# Mutations in a minibinder against ribonuclease VapC9

The target was the archaeal ribonuclease VapC9.

Target sequence: MKKILLDANFLLLPFESKLDLFGEIERIVGEPHSFFTTKSVKLELERFADLKNKKAVAAGCALSYLLPKIALIEDAGYADDSLFALAKKEKFIVCTNDAGLRSRLRAEKIPTIIMRNHKLALL

Starting minibinder sequence: SKKEIDEQVKKLAKNFKKMDGKDAAETIIYMAKNENKYFKKKLKPLVKEFKKQDKEFRKYADEVLKELQ

In silico complex, binder last:
């Protein structure tokens, strides 16, 4: 069972880019898997949802539509640090486009899903 | 559950009102391609109501309703 860990910006993708997020991850992973995110990512989405812009609308949709479909892991601190620490401690595939988080994950040889040219890729 | 879907759809309806009509239509089409019959059934009345209320959405409403069938 593969464990997929989603950052906040990845959860916005279905609503900003109309990407079939779960379907594309299923295609790339190709084996049984479960989706996870963290409380800190949920809190980040809640902060986005309080803004008055297009990101706020996407975050509201992610909270109401995507969050019920994913397992929530309790954590503390900043989302990127928590995602990295969790991925070091347990076997996760991390979904993120953040350059800093990607660099840290690569250094630890942790598999990462990115979005590039409107397509998902497993690194 | 059906109760959870009803609550999701209610929250989504609030979000659709904040979107321009084209974005709302594209989002609903995305959801229709990824959801079960019950979810789509609960969205259909909202789409019909939004068709009456939003001129831009109306341009796409027939396509949206077709996808919800």
């Amino acid at each position: 069972m593969k464990k997929i860990l989603l950052d906040a910006n990845f959860l916005l993708l279905p609503f900003e880019s109309k990407l079939d997020l779960f379907g594309e991850i299923e295609r790339i992973v190709g084996e049984p898997h479960s989706f996870f995110t963290t409380k800190s990512v949920k809190l980040e989405l809640e902060r986005f949802a309080d803004l008055k812009n297009k990101k706020a609308v996407a975050a509201g949709c992610a909270l109401s539509y995507l969050l019920p479909k994913i397992a929530l892991i309790e954590d503390a601190g900043y989302a990127d640090d928590s995602l990295f620490a969790l991925a070091k401690k347990e076997k996760f595939i991390v979904c993120t486009n953040d350059a800093g988080l990607r660099s840290r994950l690569r250094a630890e040889k942790i598999p990462t899903i990115i979005m590039r040219n409107h397509k998902l890729a497993l690194l | 559950s059906k109760k959870e879907i009803d609550e999701q759809v209610k929250k989504l309806a609030k979000n659709f009102k904040k979107m321009d009509g084209k974005d709302a239509a594209e989002t609903i089409i995305y959801m229709a391609k990824n959801e079960n019959k019950y979810f789509k059934k609960k969205l259909k009345p909202l789409v019909k109501e939004f068709k009456k209320q939003d001129k831009e959405f109306r341009k796409y409403a027939d396509e949206v309703l077709k996808e919800l069938q």

All structures and outcomes described here were predicted computationally, and none was measured.

## Binder helices 1, 2 and 3

F39H, in helix 3 of the binder, gave a poorer predicted binder than the starting design. Neither sequence could be placed on the target with confidence, so no contact explained the difference. The starting design remained the template, the best design so far and the one on which the next mutation was made.

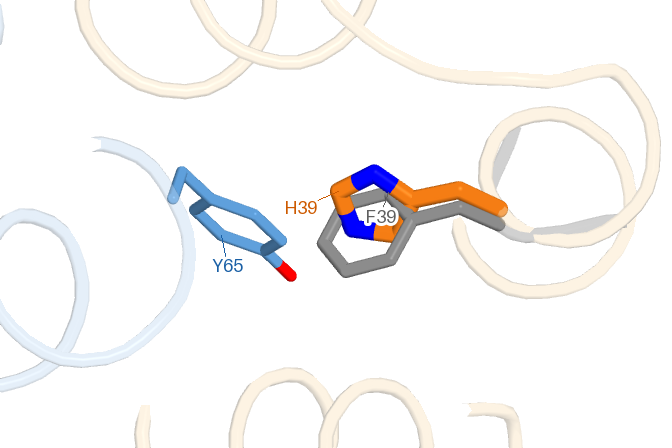
F39H near target Y65, with the old binder laid onto the new pose; in close-ups the old side chain is gray, the new one orange and target residues blue. Only one of the repeated predictions is pictured each time, with dashes for its possible hydrogen bonds; the text follows the consensus of the predictions, so the two can differ.

N34P, in helix 2, was inferior by the score and was discarded. The binding mode was again unresolved. Proline lacks the backbone NH that hydrogen-bonds within a helix, so it may have disturbed the binder's own fold.

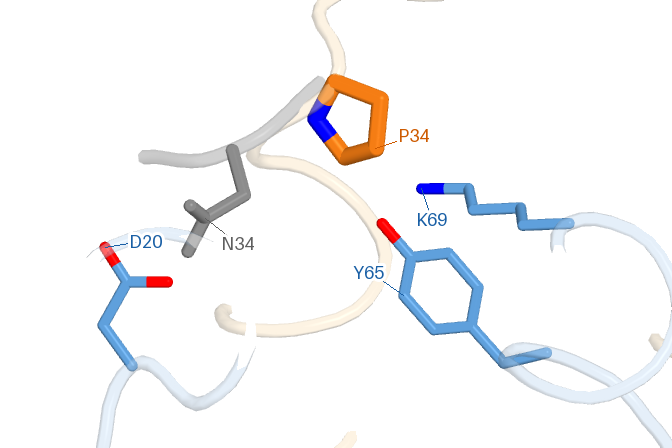
N34P with target D20, Y65 and K69.

K11L in helix 1 and E26Q in helix 2, made together, left predicted binding about the same. Each mutation removed a charge, and the first added a hydrophobic side chain, but the binder still had no well-defined position on the target. Neither was kept.

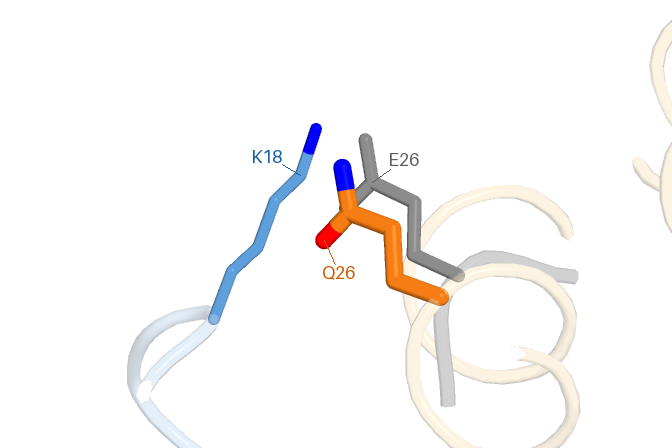
E26Q with target K18.

N15L in helix 1 and M31I in helix 2, made together, gave far stronger predicted binding. The binder now adopted a defined pose, in which its L15 lay against target G60 and C61 and its I31 against target Y65. Glycine leaves a shallow spot on a helix surface, which leucine plausibly covered better than the polar asparagine had. Isoleucine offered the tyrosine ring a nonpolar partner less flexible than methionine. The mutations were not tested separately, so the gain belonged to the pair, and this design became the template.

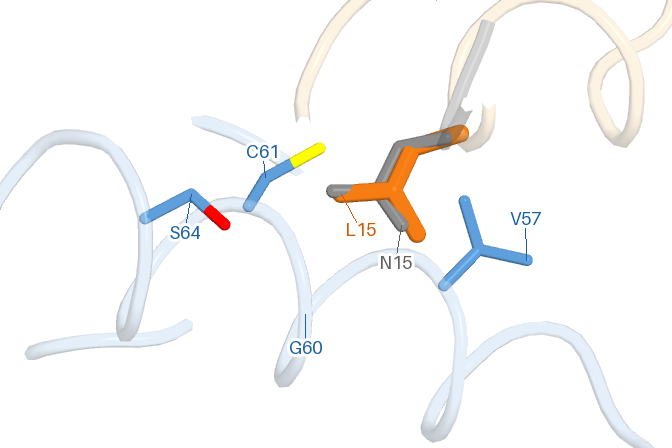
N15L with target V57, G60, C61 and S64.

T27Q, in helix 2, was predicted to destabilize the complex severely and was rejected. Binder T27 had rested against target F15, whereas with glutamine there the binder could no longer be placed reliably. The compact threonine probably fitted beside the aromatic ring in a way that a longer side chain ending in a polar amide could not.

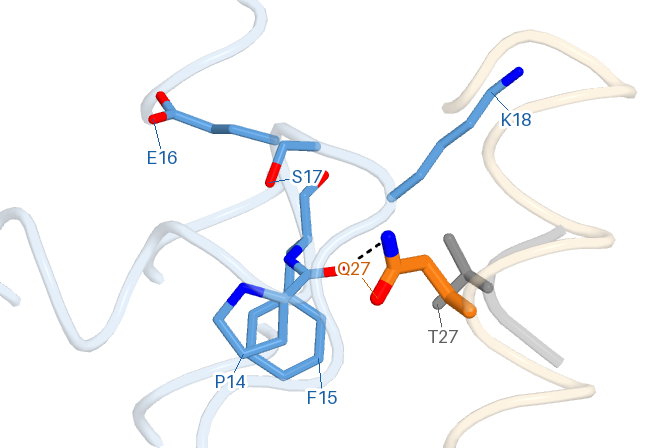
T27Q with target P14, F15, E16, S17 and K18.

## Binder helix 4 and the loops

E67K, in helix 4, made no appreciable difference to the score. Neither glutamate nor lysine maintained contact with the target, consistent with a position outside the interface that tolerated a reversal of charge. The template retained E67.

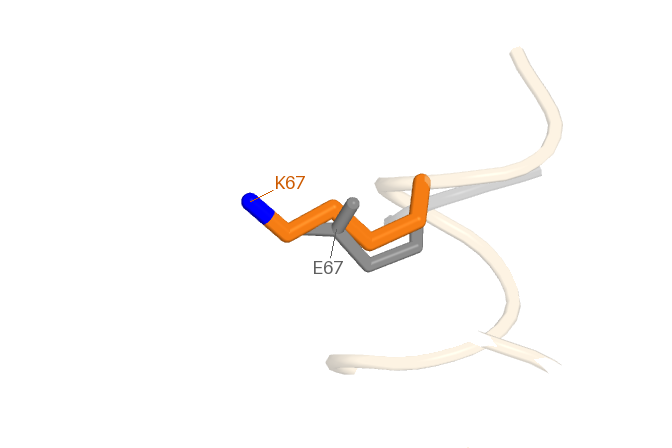
E67K, with no target residue close enough to be drawn.

N36G, in the loop between helices 2 and 3, produced a better predicted binder. Position 36 had no persistent contact with the target before or after, so the contacts did not account for the gain. Glycine can adopt backbone angles that are costly for other residues and may have eased the turn between the helices. The mutation was added to the template.

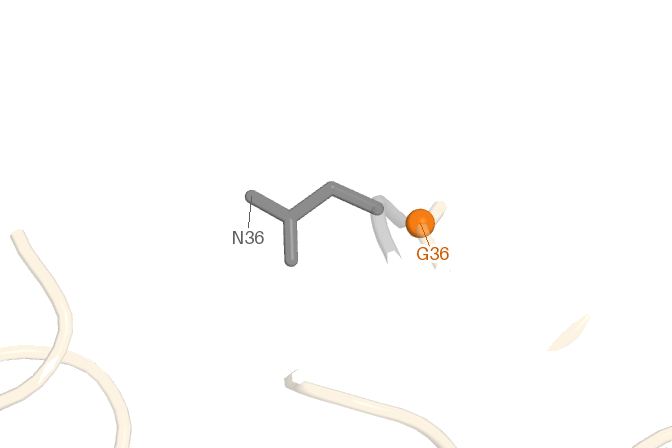
N36G, with no target residue within drawing distance.

M19G, in the loop following helix 1, made predicted binding far weaker. Binder M19 had packed against target V57, and removing its side chain left the whole pose uncertain. Loss of hydrophobic cover for the valine was a likely cause, although a looser loop could also have contributed. The template kept M19.

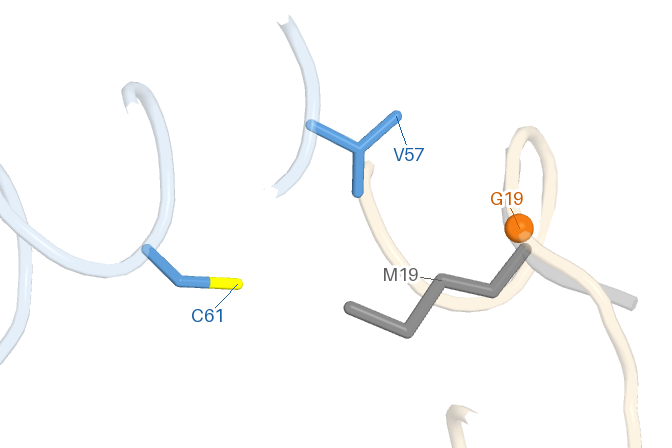
M19G with target V57 and C61, the variant laid onto the earlier design's pose.

## The surface around target Y65 and F15

F39Y, in helix 3, was superior by the score and was carried forward. Both rings packed against target Y65, and the added hydroxyl showed no hydrogen bond to the target. Elsewhere, binder Q8 lost a hydrogen bond to the backbone of target S64, so the contacts offered no clear reason for the improvement. Tyrosine may have suited a partly exposed site by preserving the large ring while presenting a polar tip to water. The smaller histidine had fared worse than phenylalanine here, though in a design that lacked a defined pose.

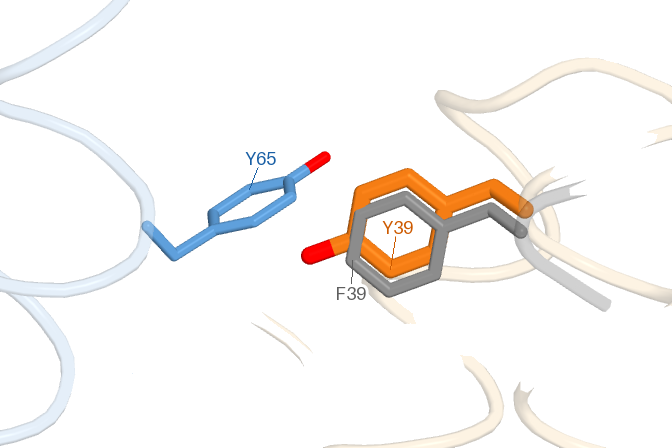
F39Y with target Y65.

M19Q in the loop after helix 1 and Y30Q in helix 2 together gave a far poorer predicted binder, and both were dropped. Binder Q19 still touched target V57, but the neighboring binder K18 lost its contact with that valine. Binder Y30 had lain against target P14, F15 and Y65. Its replacement instead hydrogen-bonded to the backbone of target P14 and L19 and packed against target K18. The new polar bonds apparently did not make up for the reduced nonpolar packing, although the loss could not be divided between the two mutations.

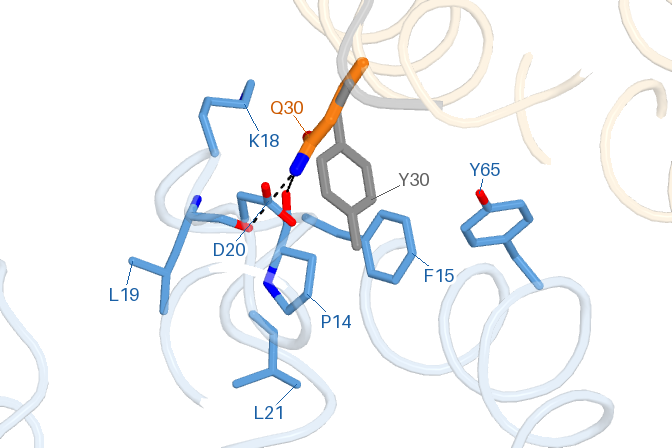
Y30Q with target P14, F15, K18, L19 and Y65 among the residues drawn.

Q8E, in helix 1, weakened predicted binding. Binder Q8 had only grazed target S64, Y65 and P68, whereas glutamate formed a salt bridge with target K69. An exposed ion pair often yields little energy, and this one may not have repaid the cost of drawing a charged group partly out of water. Q8 stayed in the template.

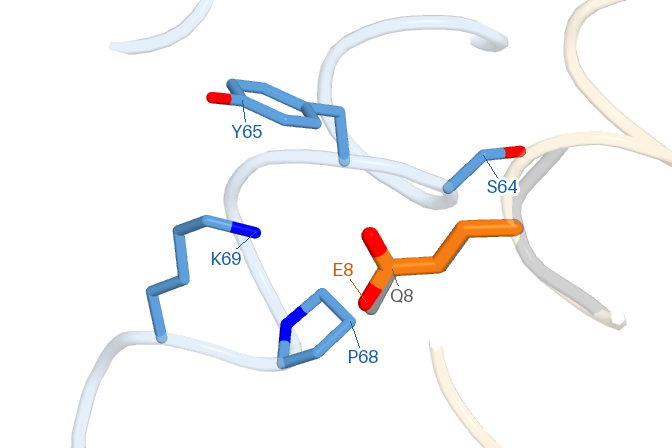
Q8E with target S64, Y65, P68 and K69.

K11N, also in helix 1, was about equal to the template by the score and was not adopted. The lysine had packed against target S64, which the shorter asparagine scarcely reached. That contact therefore seemed to contribute little.

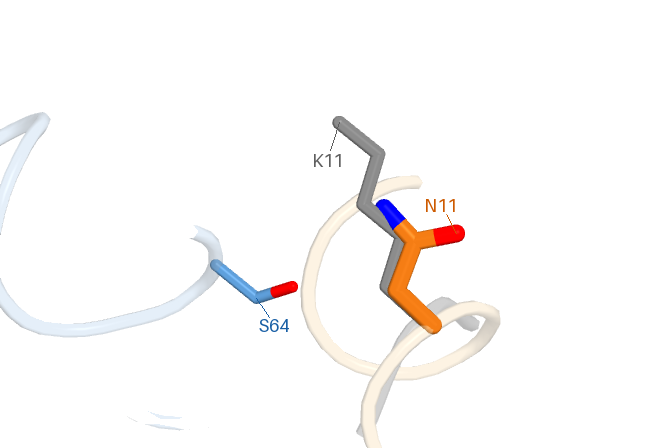
K11N with target S64.

## Binder helices 3 and 2

P45E, in helix 3, was predicted neither to stabilize nor to destabilize the complex. Neither residue engaged the target consistently. Replacing a proline can make a helix more regular, but no benefit was evident here, and the template was unchanged.

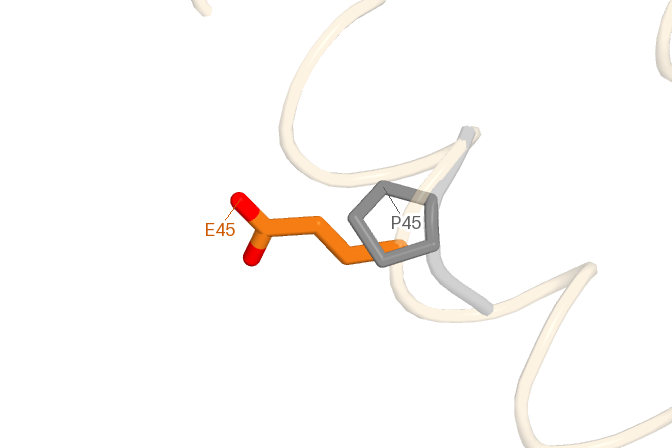
P45E, with no target residue near enough to be shown.

Y30F, in helix 2, gave a comparable predicted binder. Phenylalanine preserved the packing against target P14, F15 and Y65 and also reached target D20, F22 and L66. In addition, binder N34 gained a hydrogen bond to target D20 and packing against target F22. The tyrosine hydroxyl thus appeared dispensable, while the added contacts brought no net advantage. The template kept Y30.

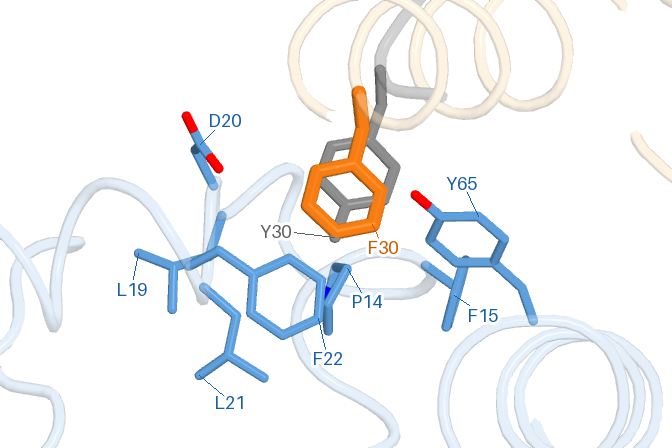
Y30F with target P14, F15, D20, F22 and Y65 among the residues drawn.

Y30P, at the same position, was inferior by the score and was discarded. Proline made no lasting contact with the target, so target P14, F15 and Y65 lost the ring that had covered them. It may also have distorted helix 2. Taken with the phenylalanine and glutamine designs, this suggested that the position was best served by an aromatic ring broad enough to span these target residues.

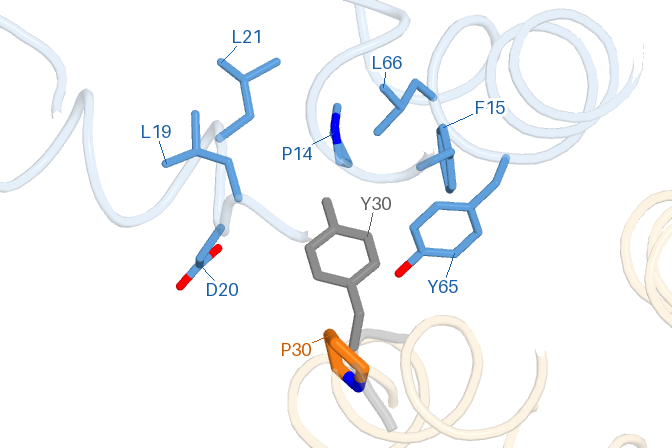
Y30P with surrounding target residues, including P14, F15, Y65 and L66.

## Binder helices 1 and 2

K2R, at the beginning of helix 1, left predicted binding essentially unchanged and was not retained. Neither basic side chain held a contact with the target. A salt bridge appeared elsewhere, between binder D23 and target K18, without evident benefit.

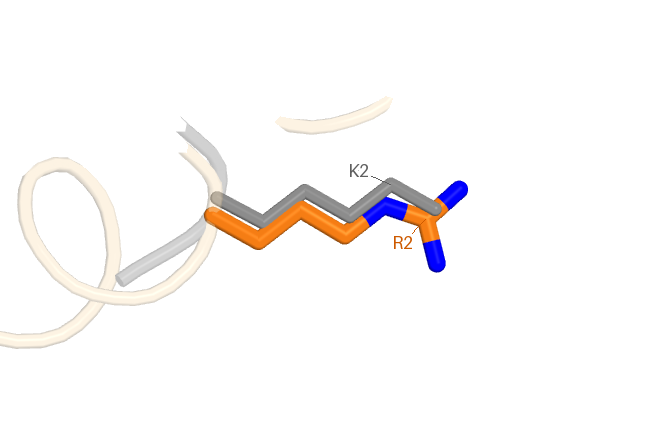
K2R, with no target residue close enough to appear.

L12I in helix 1 and N34F in helix 2 were together predicted to destabilize the complex greatly. Binder L12 had packed against target C61, whereas isoleucine only brushed target S64. Binder N34 had lightly touched target D20 and Y65, and phenylalanine instead pressed against that aspartate. Binder K18 also lost its packing against target V57, while binder E26 gained a salt bridge with target K18. Isoleucine branches closer to the backbone than leucine and may have fitted the target helix less well, and a nonpolar ring is usually a poor partner for a carboxylate. Either mutation or both could have caused the loss, and neither was kept.

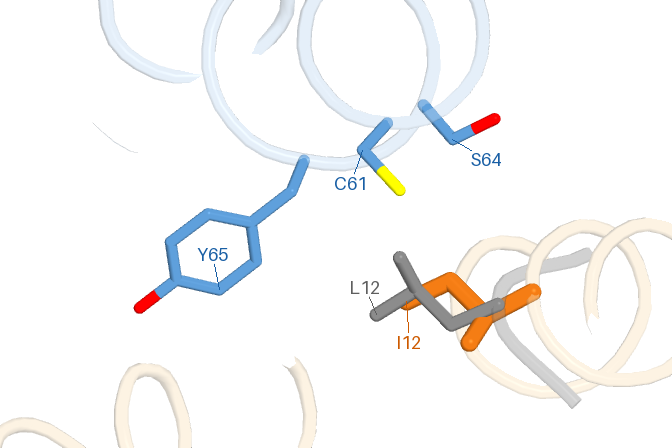
L12I with target C61, S64 and Y65.

## The complete interface

The best design carried N15L, M31I, N36G and F39Y. It was a far better predicted binder than the starting design and, unlike it, had a confidently modelled interface.

Final sequence: SKKEIDEQVKKLAKLFKKMDGKDAAETIIYIAKNEGKYYKKKLKPLVKEFKKQDKEFRKYADEVLKELQ

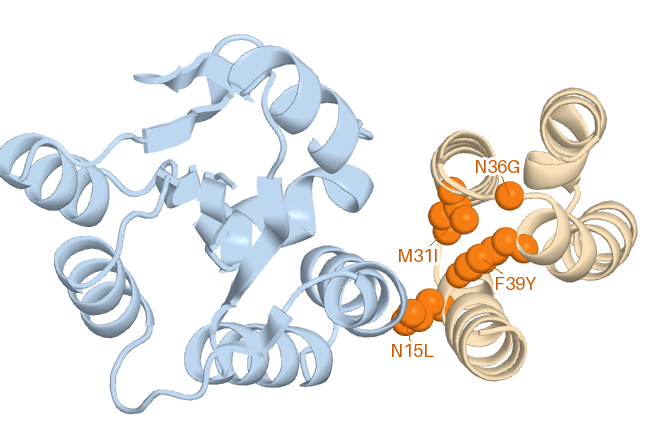
The whole final complex, with the target pale blue, the binder pale orange and the side chains that differ from the start shown as orange spheres.

The predictions favored a binder that covered two neighboring target surfaces with nonpolar side chains. Along the target helix containing V57, G60 and C61, they favored leucines at binder positions 12 and 15 and methionine at 19, with binder K18 also lying against the valine. Around target P14, F15 and Y65, they favored a compact threonine at binder position 27, tyrosine or phenylalanine at 30, isoleucine at 31 and tyrosine at 39. Support for L12, L15 and I31 came only from paired mutations and modelled contacts. Glycine was preferred to asparagine at loop position 36, possibly for its effect on the binder's shape.

Acidic binder residues bordered this core. Binder D23 formed a salt bridge with target K54, and binder E26 lay against target K18. Binder E35 paired with target K69 while packing against and hydrogen-bonding to target Y65. None of these residues was mutated alone, so their individual value remained unknown. The substitutions tried at binder positions 2, 11, 45 and 67 mattered little.

The predictions disfavored removing the side chain at binder position 19, placing glutamine at 27 or glutamate at 8, and giving up the ring at 30. They also disfavored proline at 30 or 34 in helix 2, the L12I and N34F pair and, in the starting design, histidine at 39. Designs that gained salt bridges or hydrogen bonds were often no better or were worse, so the predictions favored preserving close nonpolar packing over adding polar contacts.